# Nanobody variants against UPF0235 protein CEE42_14275

The target is UPF0235 protein CEE42_14275 from Candidatus Lokiarchaeota.

Target sequence: MDFIKIKSNNLYLLGIRVKTNSKKREILRCSETDYNLTILLRSKPIQNKANRELLNLIKKKLKVSSDQVQIIAGLKKADKILQVSFSENIVESDIINRIFN

Starting nanobody, numbered sequentially: QVQLVESGGGLVQAGGSLRLSCAASGNIGDIILVGWYRQTPGSQRELVATIVMRRGGPAGNTNYVDSVKGRFTISGDNAKNTVYLQMSSLKPEDTAVYYCNLLLISAVPRGSKDYWGQGTQVTVSS

Here is the predicted structure of the unmutated complex.
Amino acid sequence: MDFIKIKSNNLYLLGIRVKTNSKKREILRCSETDYNLTILLRSKPIQNKANRELLNLIKKKLKVSSDQVQIIAGLKKADKILQVSFSENIVESDIINRIFN
Amino acid sequence: QVQLVESGGGLVQAGGSLRLSCAASGNIGDIILVGWYRQTPGSQRELVATIVMRRGGPAGNTNYVDSVKGRFTISGDNAKNTVYLQMSSLKPEDTAVYYCNLLLISAVPRGSKDYWGQGTQVTVSS
């Protein structure tokens, strides 16, 4: 998947485009032309609220703790890079399954 | 274009210490992820530690594999474009070629570019 960069068996980067002020929270399906995972958030475009909502969503989906998910780029932008670490080795297909199920 | 030069490897007795350096040159951008990896013959290259470096800011966001936590410390010096791996309490199983990796962070992960050094040998004798 083009939104995922593998750094190791337990460290990944995710490219995420956030759209705030949405009617519902939703992770949109990736198409082959999408380089980022688009996520709709209910929060208004007040960046610290949207960032907290995003991080909570990702940690729940990936079943990791708060210190395992961090925004490393794009803190004040719609296009963000998240770093995710895992306590165990995990393959990309498992990450994709967790995100979309 | 980015070039990486590792240094600081060598032969050391078990329980000893070494400090590896990774000096980066070229256009390294505003945000980079720098990591140390190690490899033994016949095995895949494995992650040891990473650090996020931000131009004009403090080094942050470190990560370690469990086998080195408490023994190894990764740090960075933005002024010198250099990342260090301080290795303490070395064990024979730490023997490997250590590689530096620098990832230029892009707004799109696929557009991020990896650069690798040539490696430096660390040998820990029992």

All structures and changes in binding described here are computed predictions, not experimental observations.

## 1. R110->T/D114->A

R110->T/D114->A, in the nanobody's CDR3, is expected to hurt badly relative to the parent, here the starting design. In the parent, R110 forms a salt bridge with target D2, and D114 pairs with target K5 and K7. The mutant lacks both charges and cannot be placed reliably on the target, which suggests that at least one of them matters.

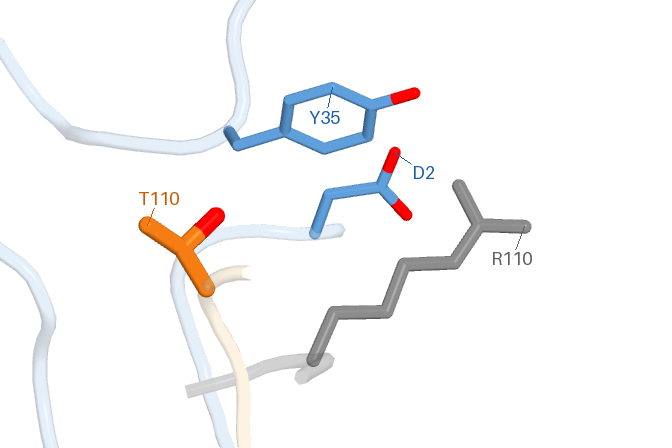
R110->T on the parent's pose near target D2 and Y35, with the old side chain gray, the new one orange and target residues blue. Each close-up shows one of several predicted models, with close polar atoms joined by dashes; the description keeps to bonds found in a majority of the models.

## 2. T50->V/L103->N

T50->V/L103->N comes out behind in the prediction. In CDR2, T50 only grazes target L11, whereas valine rests against target I6 and L13. In CDR3, L103 lies along target K5 and K7, whereas asparagine hydrogen-bonds to target Y35. The nanobody binds in a different pose, so these contacts are not simple additions to the old interface.

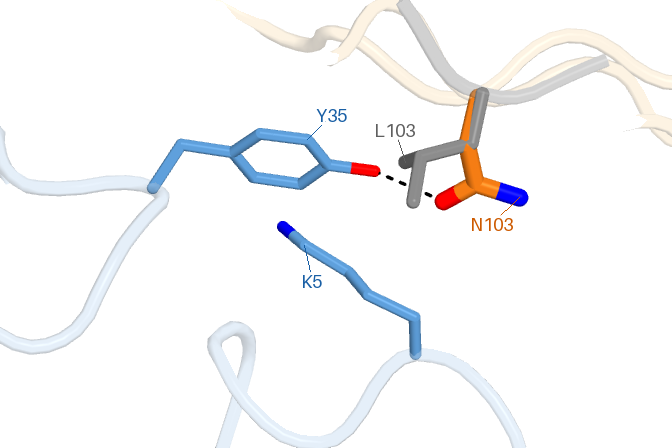
L103->N with target K5 and Y35, the parent laid onto the new pose.

## 3. T50->D/V108->A

T50->D/V108->A is expected to hurt. D50 gains a hydrogen bond to target Q83, and A108 in CDR3 still touches target Y35. However, CDR1 residues I31 and L33 lose target A73 and K7, respectively, and framework Y37 loses its hydrogen bond to the K7 backbone. These losses probably outweigh the new bond.

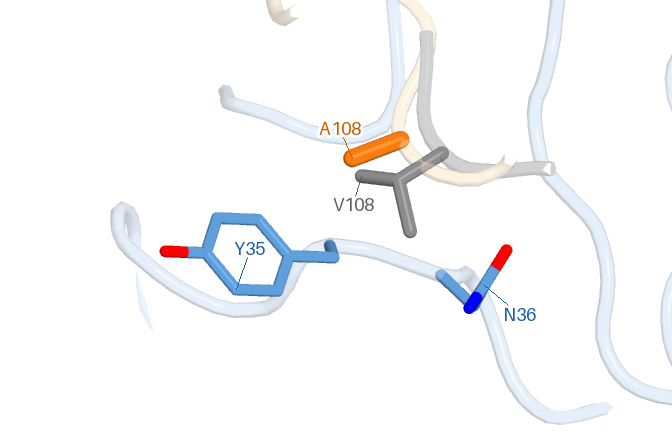
V108->A with target Y35 and N36.

## 4. N101->W/R110->I

The prediction puts N101->W/R110->I behind the parent. In CDR3, N101 gives up a hydrogen bond to target K7, and R110 its salt bridge to target D2. Tryptophan and isoleucine instead meet target L11 and I81, respectively. The pose shifts and nanobody I31, L33 and Y37 lose their contacts, so added hydrophobic surface does not appear to compensate for the polar pairs.

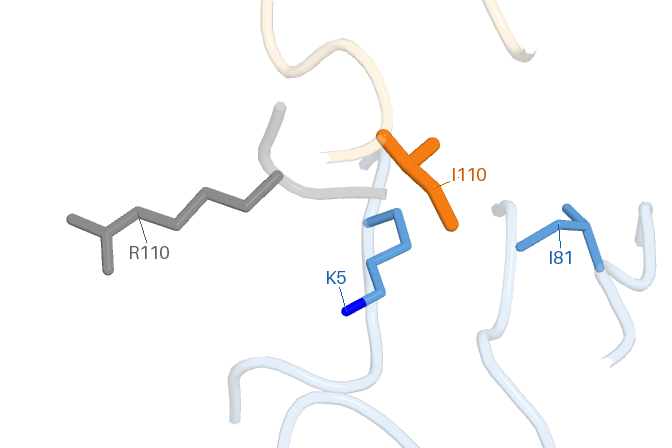
R110->I with target K5 and I81, the parent laid onto the new pose.

## 5. N101->D/L103->G

N101->D/L103->G falls far behind in the prediction, with no dependable binding arrangement. Aspartate at 101 could in principle pair with target K7, the partner of N101. Glycine, however, removes the leucine that lies against target K5 and K7 and makes CDR3 more flexible. Either change could be responsible.

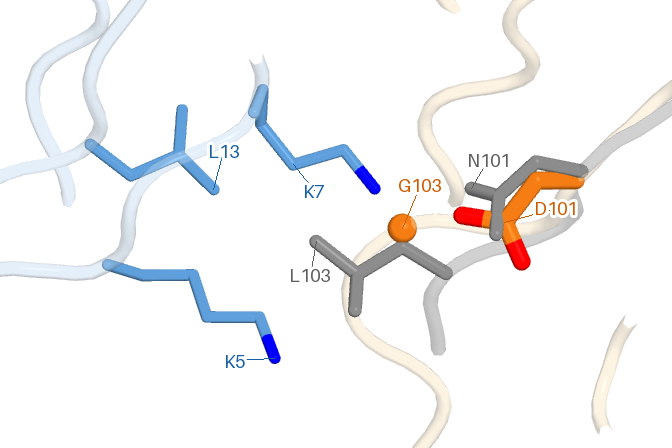
L103->G/N101->D on the parent's pose, with target K5, K7 and L13.

## 6. P109->H/R110->N

P109->H/R110->N is expected to hurt severely. In the parent's CDR3, P109 nestles among target F3, K5, L14, G15 and I81, while R110 pairs with target D2. The mutant has no well-defined pose. Histidine may fit the largely nonpolar site poorly, and asparagine cannot supply the arginine's charge.

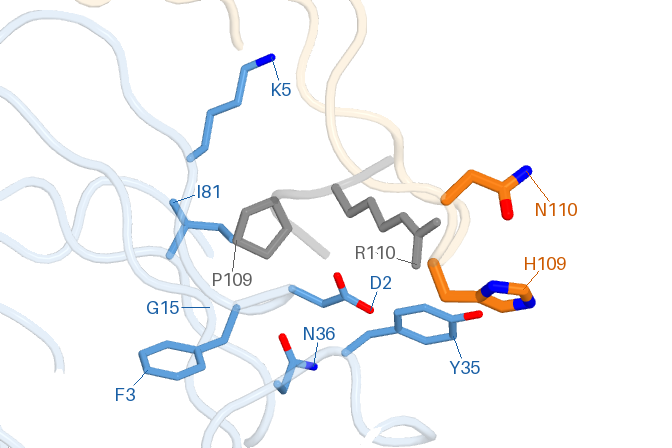
P109->H/R110->N on the parent's pose, with target residues including D2, F3, G15 and I81.

## 7. L33->G/L103->E

With L33->G/L103->E, the design comes out far behind in the prediction. Both leucines, in CDR1 and CDR3, lie against target K7, whose long carbon chain offers a hydrophobic surface. Glutamate could complement the lysine's charge, but the mutant finds no reliable placement, possibly because so much nonpolar cover is removed at once.

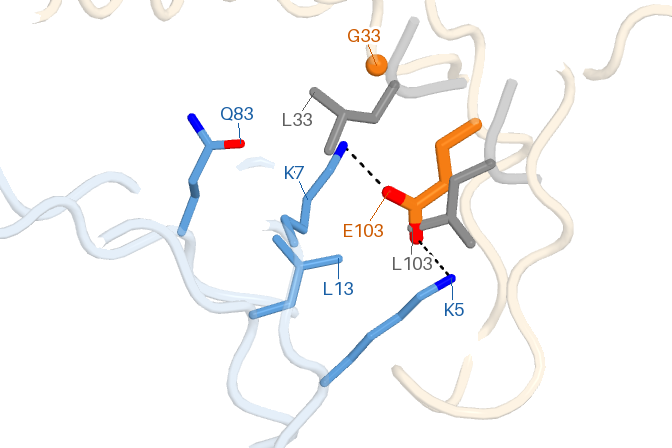
L103->E/L33->G with target K5, K7, L13 and Q83.

## 8. V108->S/D114->W

V108->S/D114->W is expected to hurt greatly, and its position on the target is uncertain. Serine replaces the valine resting on target Y35, and bulky, neutral tryptophan replaces the aspartate paired with target K5 and K7. Like mutant 1, this points to a need for an acid at 114, though neither isolates it.

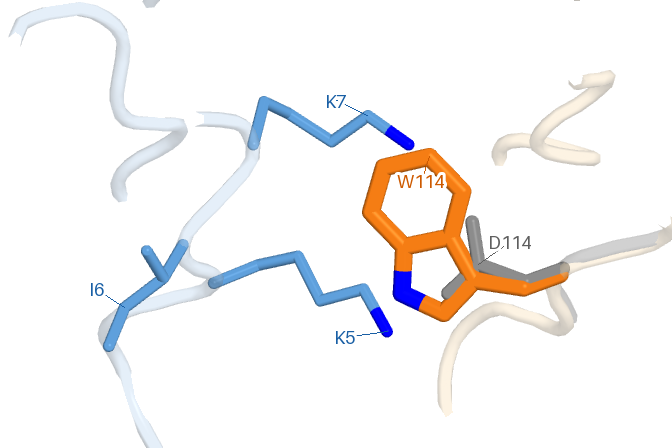
D114->W on the parent's pose, with target K5, I6 and K7.

## 9. R54->Q/P109->R

R54->Q/P109->R comes out about level with the parent, which is retained. R54 in CDR2 only brushes target I71 and I72, and glutamine makes no lasting contact. R109 leaves the proline's site for target D2 and Y35, while nanobody R110 loses D2 and V108 loses Y35. Nanobody I105 and V108 now touch target I81. The loop seems to redistribute its contacts without net gain.

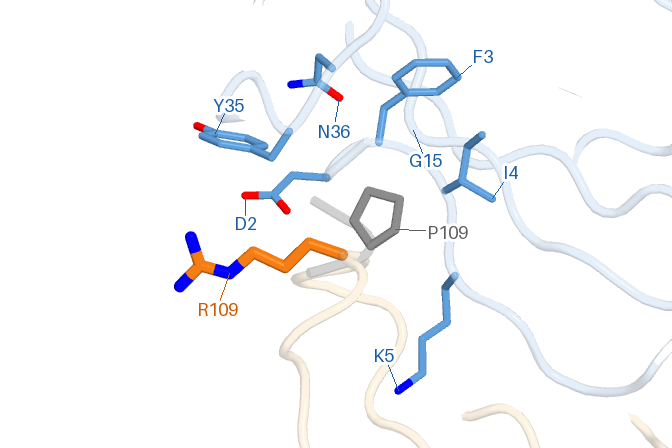
P109->R with target residues including D2, F3 and Y35.

## 10. L33->M/D114->E

L33->M/D114->E is expected to help greatly and becomes the new parent. M33 keeps the contact with target K7, and E114 keeps the salt bridges to target K5 and K7. The backbone of nanobody A107 gains a hydrogen bond to target N36. Both changes preserve the chemistry while extending reach, which may let the loops settle better. The contacts alone do not explain the size of the gain or assign it to either change.

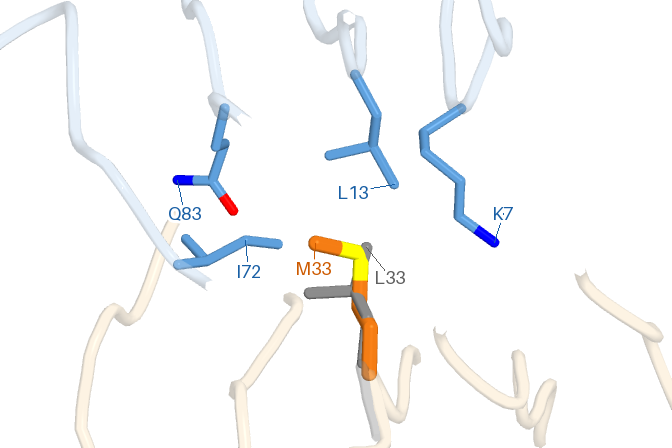
L33->M with target K7, L13, I72 and Q83.

## 11. I31->T/R54->Y

I31->T/R54->Y comes out behind the new parent in the prediction. I31 rests on target A73, whereas the smaller, more polar threonine only skims target I72. R54, which in this parent hydrogen-bonds to the I72 backbone, gives way to a tyrosine that lies against I72 without that bond. Framework N61 gains packing with target Q70, apparently too little to offset the losses.

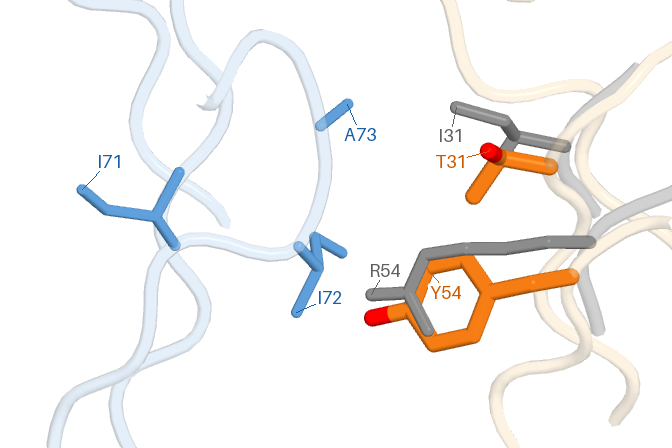
R54->Y/I31->T with target I71, I72 and A73.

## 12. R54->Y/P109->V

R54->Y/P109->V comes out ahead in the prediction, and both changes are carried forward. Here Y54 both lies against target I72 and hydrogen-bonds to its backbone. V109 keeps the proline's contacts with target F3, G15 and I81 and adds a backbone hydrogen bond to target N36, plausibly because valine has the amide hydrogen that proline lacks. Nanobody M33, N61 and I105 gain packing with target Q83, Q70 and I81, respectively. Since Y54 also appears in mutant 11, its effect may depend on the accompanying change.

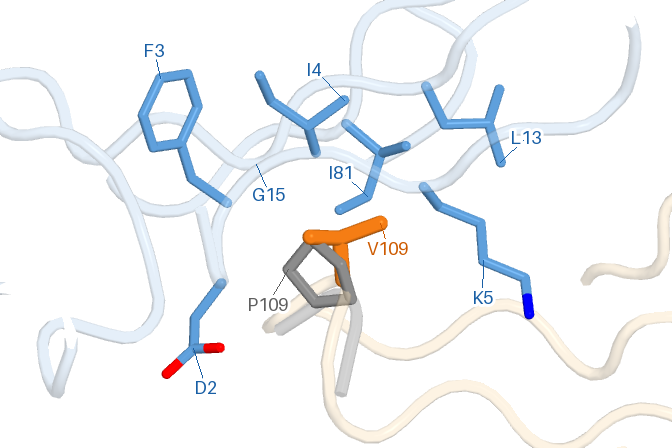
P109->V with target residues including F3, G15 and I81.

## 13. T50->L/V109->T

T50->L/V109->T is expected to hurt badly, leaving no trustworthy pose. In the parent, T50 sits against target L11, where a larger leucine may crowd the interface. Threonine resembles valine in shape but would bring a hydroxyl to the nonpolar site at target F3, G15 and I81. The two effects cannot be separated.

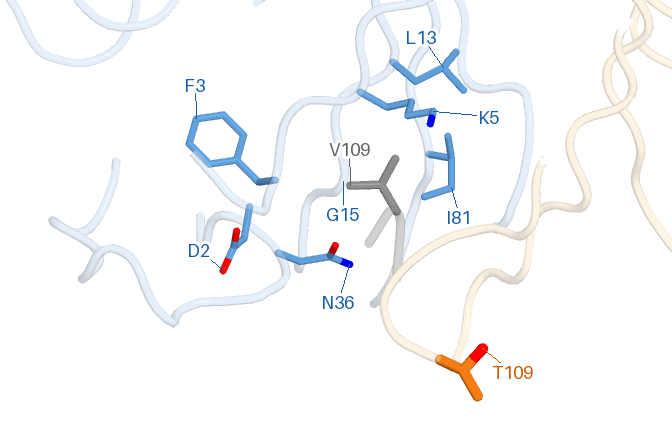
V109->T on the parent's pose, with target residues including F3, G15, N36 and I81.

## 14. I31->T/L103->E

In the prediction, I31->T/L103->E trails the parent. L103 now only lightly touches target K5, K7 and L13, and glutamate forms salt bridges with the lysines. Nanobody V109 and E114 gain packing with K5, but V109 loses its backbone bond to target N36. As in mutant 11, T31 gives up target A73, a shared loss that suggests isoleucine suits this position better.

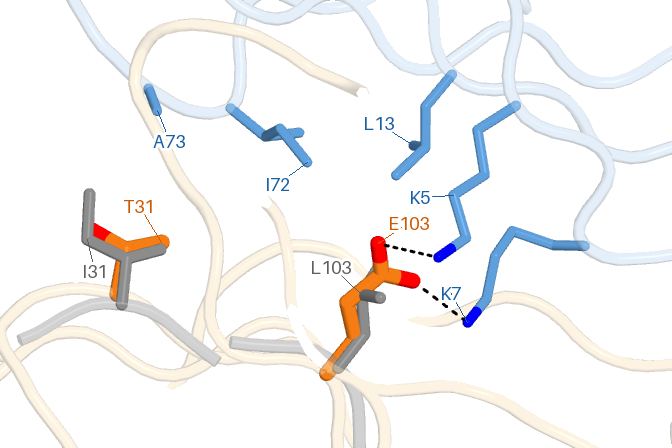
L103->E/I31->T with target K5, K7, L13, I72 and A73.

## 15. M33->L/L103->E

M33->L/L103->E is expected to hurt. L33 keeps target K7 but exchanges Q83 for L13, and E103 again pairs with target K5 and K7. CDR3 rearranges its contacts: I105, V108 and V109 gain target I72, N36 and K5, respectively, while V109 loses G15 and I81. A second acid beside the lysines may disturb the seating of V109, although the return to L33 could also contribute.

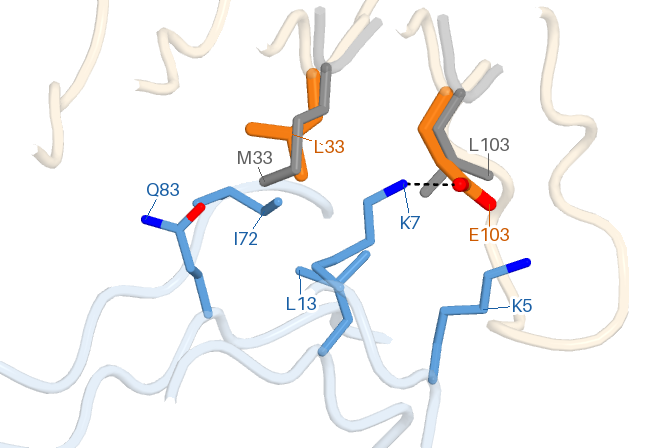
M33->L/L103->E with target K5, K7, L13, I72 and Q83.

## 16. I105->A/V109->Y

I105->A/V109->Y comes out far behind in the prediction. Alanine loses the isoleucine's hold on target I81. Tyrosine, perhaps too large for the valine's site, makes only glancing contact with target Y35 and N36. The pose shifts, and although nanobody I32 reaches I81, nanobody I31, M33 and L47 lose target A73, Q83 and L11, respectively.

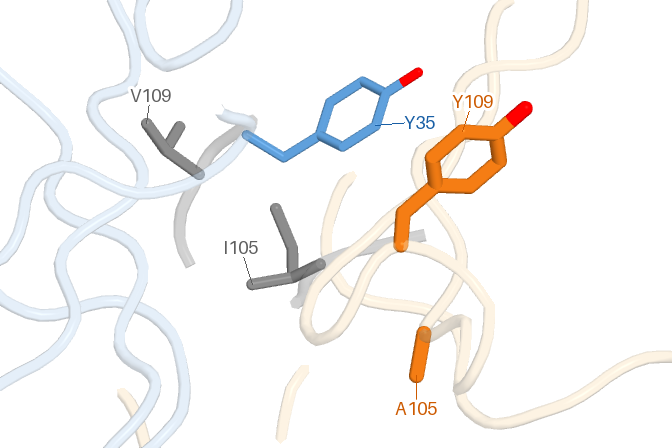
V109->Y with target Y35, the parent laid onto the new pose.

## 17. V108->N/S112->N

V108->N/S112->N, both in CDR3, is expected to hurt substantially. N108 trades packing against target Y35 for a backbone hydrogen bond to it. N112 bonds to the backbone of target K5, whereas serine has no persistent partner. In the shifted pose, nanobody I31 gains target I72 and I81, M33 moves from target K7 and Q83 to I6, and Y37 loses the K7 backbone. The new bonds seem to come at the expense of the original alignment.

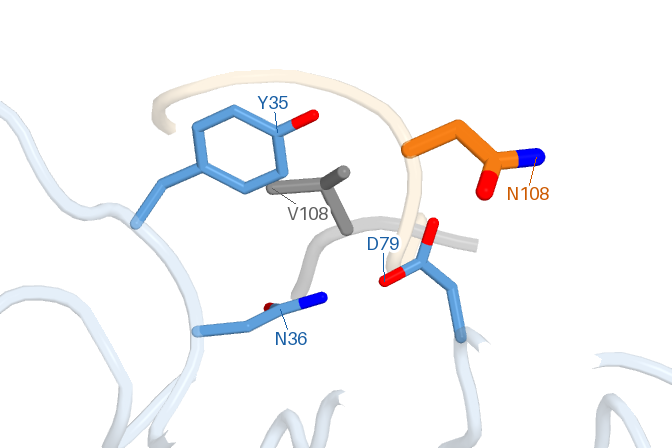
V108->N with target Y35, N36 and D79.

## 18. S106->G/R110->N

The prediction places S106->G/R110->N far behind, without a settled pose. S106 in CDR3 makes only marginal contact with target I81, but R110 lies against target D2 and Y35 and forms a salt bridge with D2. Losing the arginine is the likelier cause, though glycine may also loosen the loop.

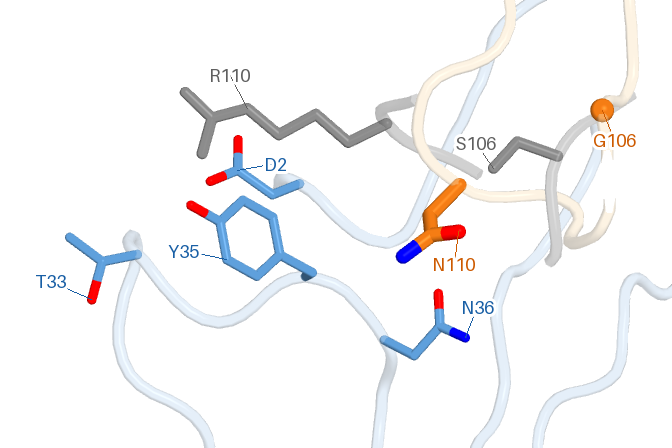
R110->N/S106->G on the parent's pose, with target D2, T33, Y35 and N36.

## 19. I31->L/R110->G

I31->L/R110->G is expected to hurt severely, and no reliable complex emerges. Leucine preserves the hydrophobic character facing target A73 but alters the branching. Glycine removes the entire side chain that engages target D2 and Y35. It is the more drastic change, although its effect is not isolated.

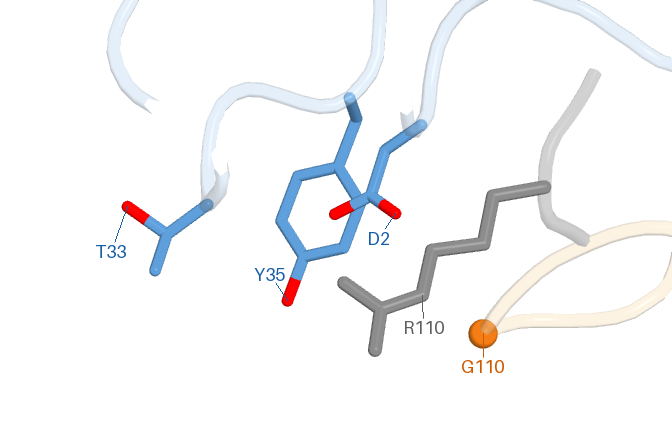
R110->G on the parent's pose, with target D2, T33 and Y35.

## Final design

The best design is mutant 12, which carries L33->M/R54->Y/P109->V/D114->E relative to the start. It comes out far ahead of the starting nanobody in the prediction, with a confidently modelled interface.

Final sequence: QVQLVESGGGLVQAGGSLRLSCAASGNIGDIIMVGWYRQTPGSQRELVATIVMYRGGPAGNTNYVDSVKGRFTISGDNAKNTVYLQMSSLKPEDTAVYYCNLLLISAVVRGSKEYWGQGTQVTVSS

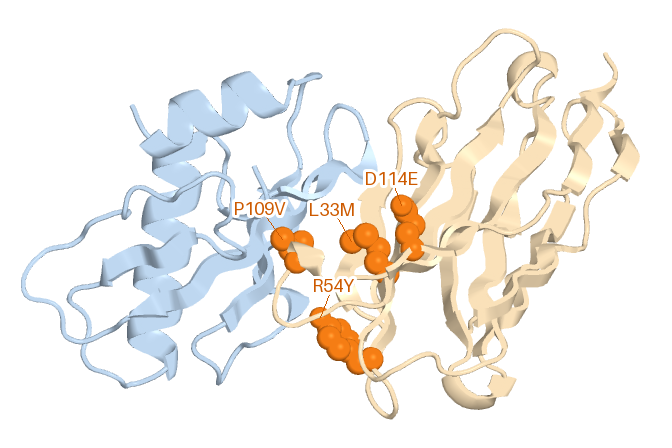
The whole final complex, with the target pale blue, the nanobody pale orange and side chains that differ from the start as orange spheres.

## What the target favors

The predictions favor a nanobody that meets target K5 and K7 with both charge and packing. An acid at 114, glutamate in the best design, pairs with the lysines, while M33 lies against K7, N101 hydrogen-bonds to it and Y37 bonds to its backbone. At the other end of the CDR3 contact, they favor arginine at 110 for target D2 and Y35. Every mutant replacing R110 falls behind, although each carries a second change, and mutant 9 stays level without its salt bridge when another arginine contacts D2.

Elsewhere the preference is mostly for nonpolar side chains of matched size. Nanobody V109 fits against target F3, G15 and I81, with I105 on I81, V108 on Y35 and I31 on A73. V52 and Y54 cover target I72, while L47, T50 and N63 meet target L11. Hydrogen bonds from the backbones of A107 and V109 to target N36, from Y54 to the I72 backbone and from N61 to target Q70 complete the interface.

The predictions argue against removing the charges at 110 and 114, adding a second acid at 103, introducing glycine at contact positions, or placing smaller or polar residues at 31 and 108. Because all changes come in pairs, these preferences are inferences. New hydrogen bonds or salt bridges are not expected to help when they displace the contacts that already seat the nanobody.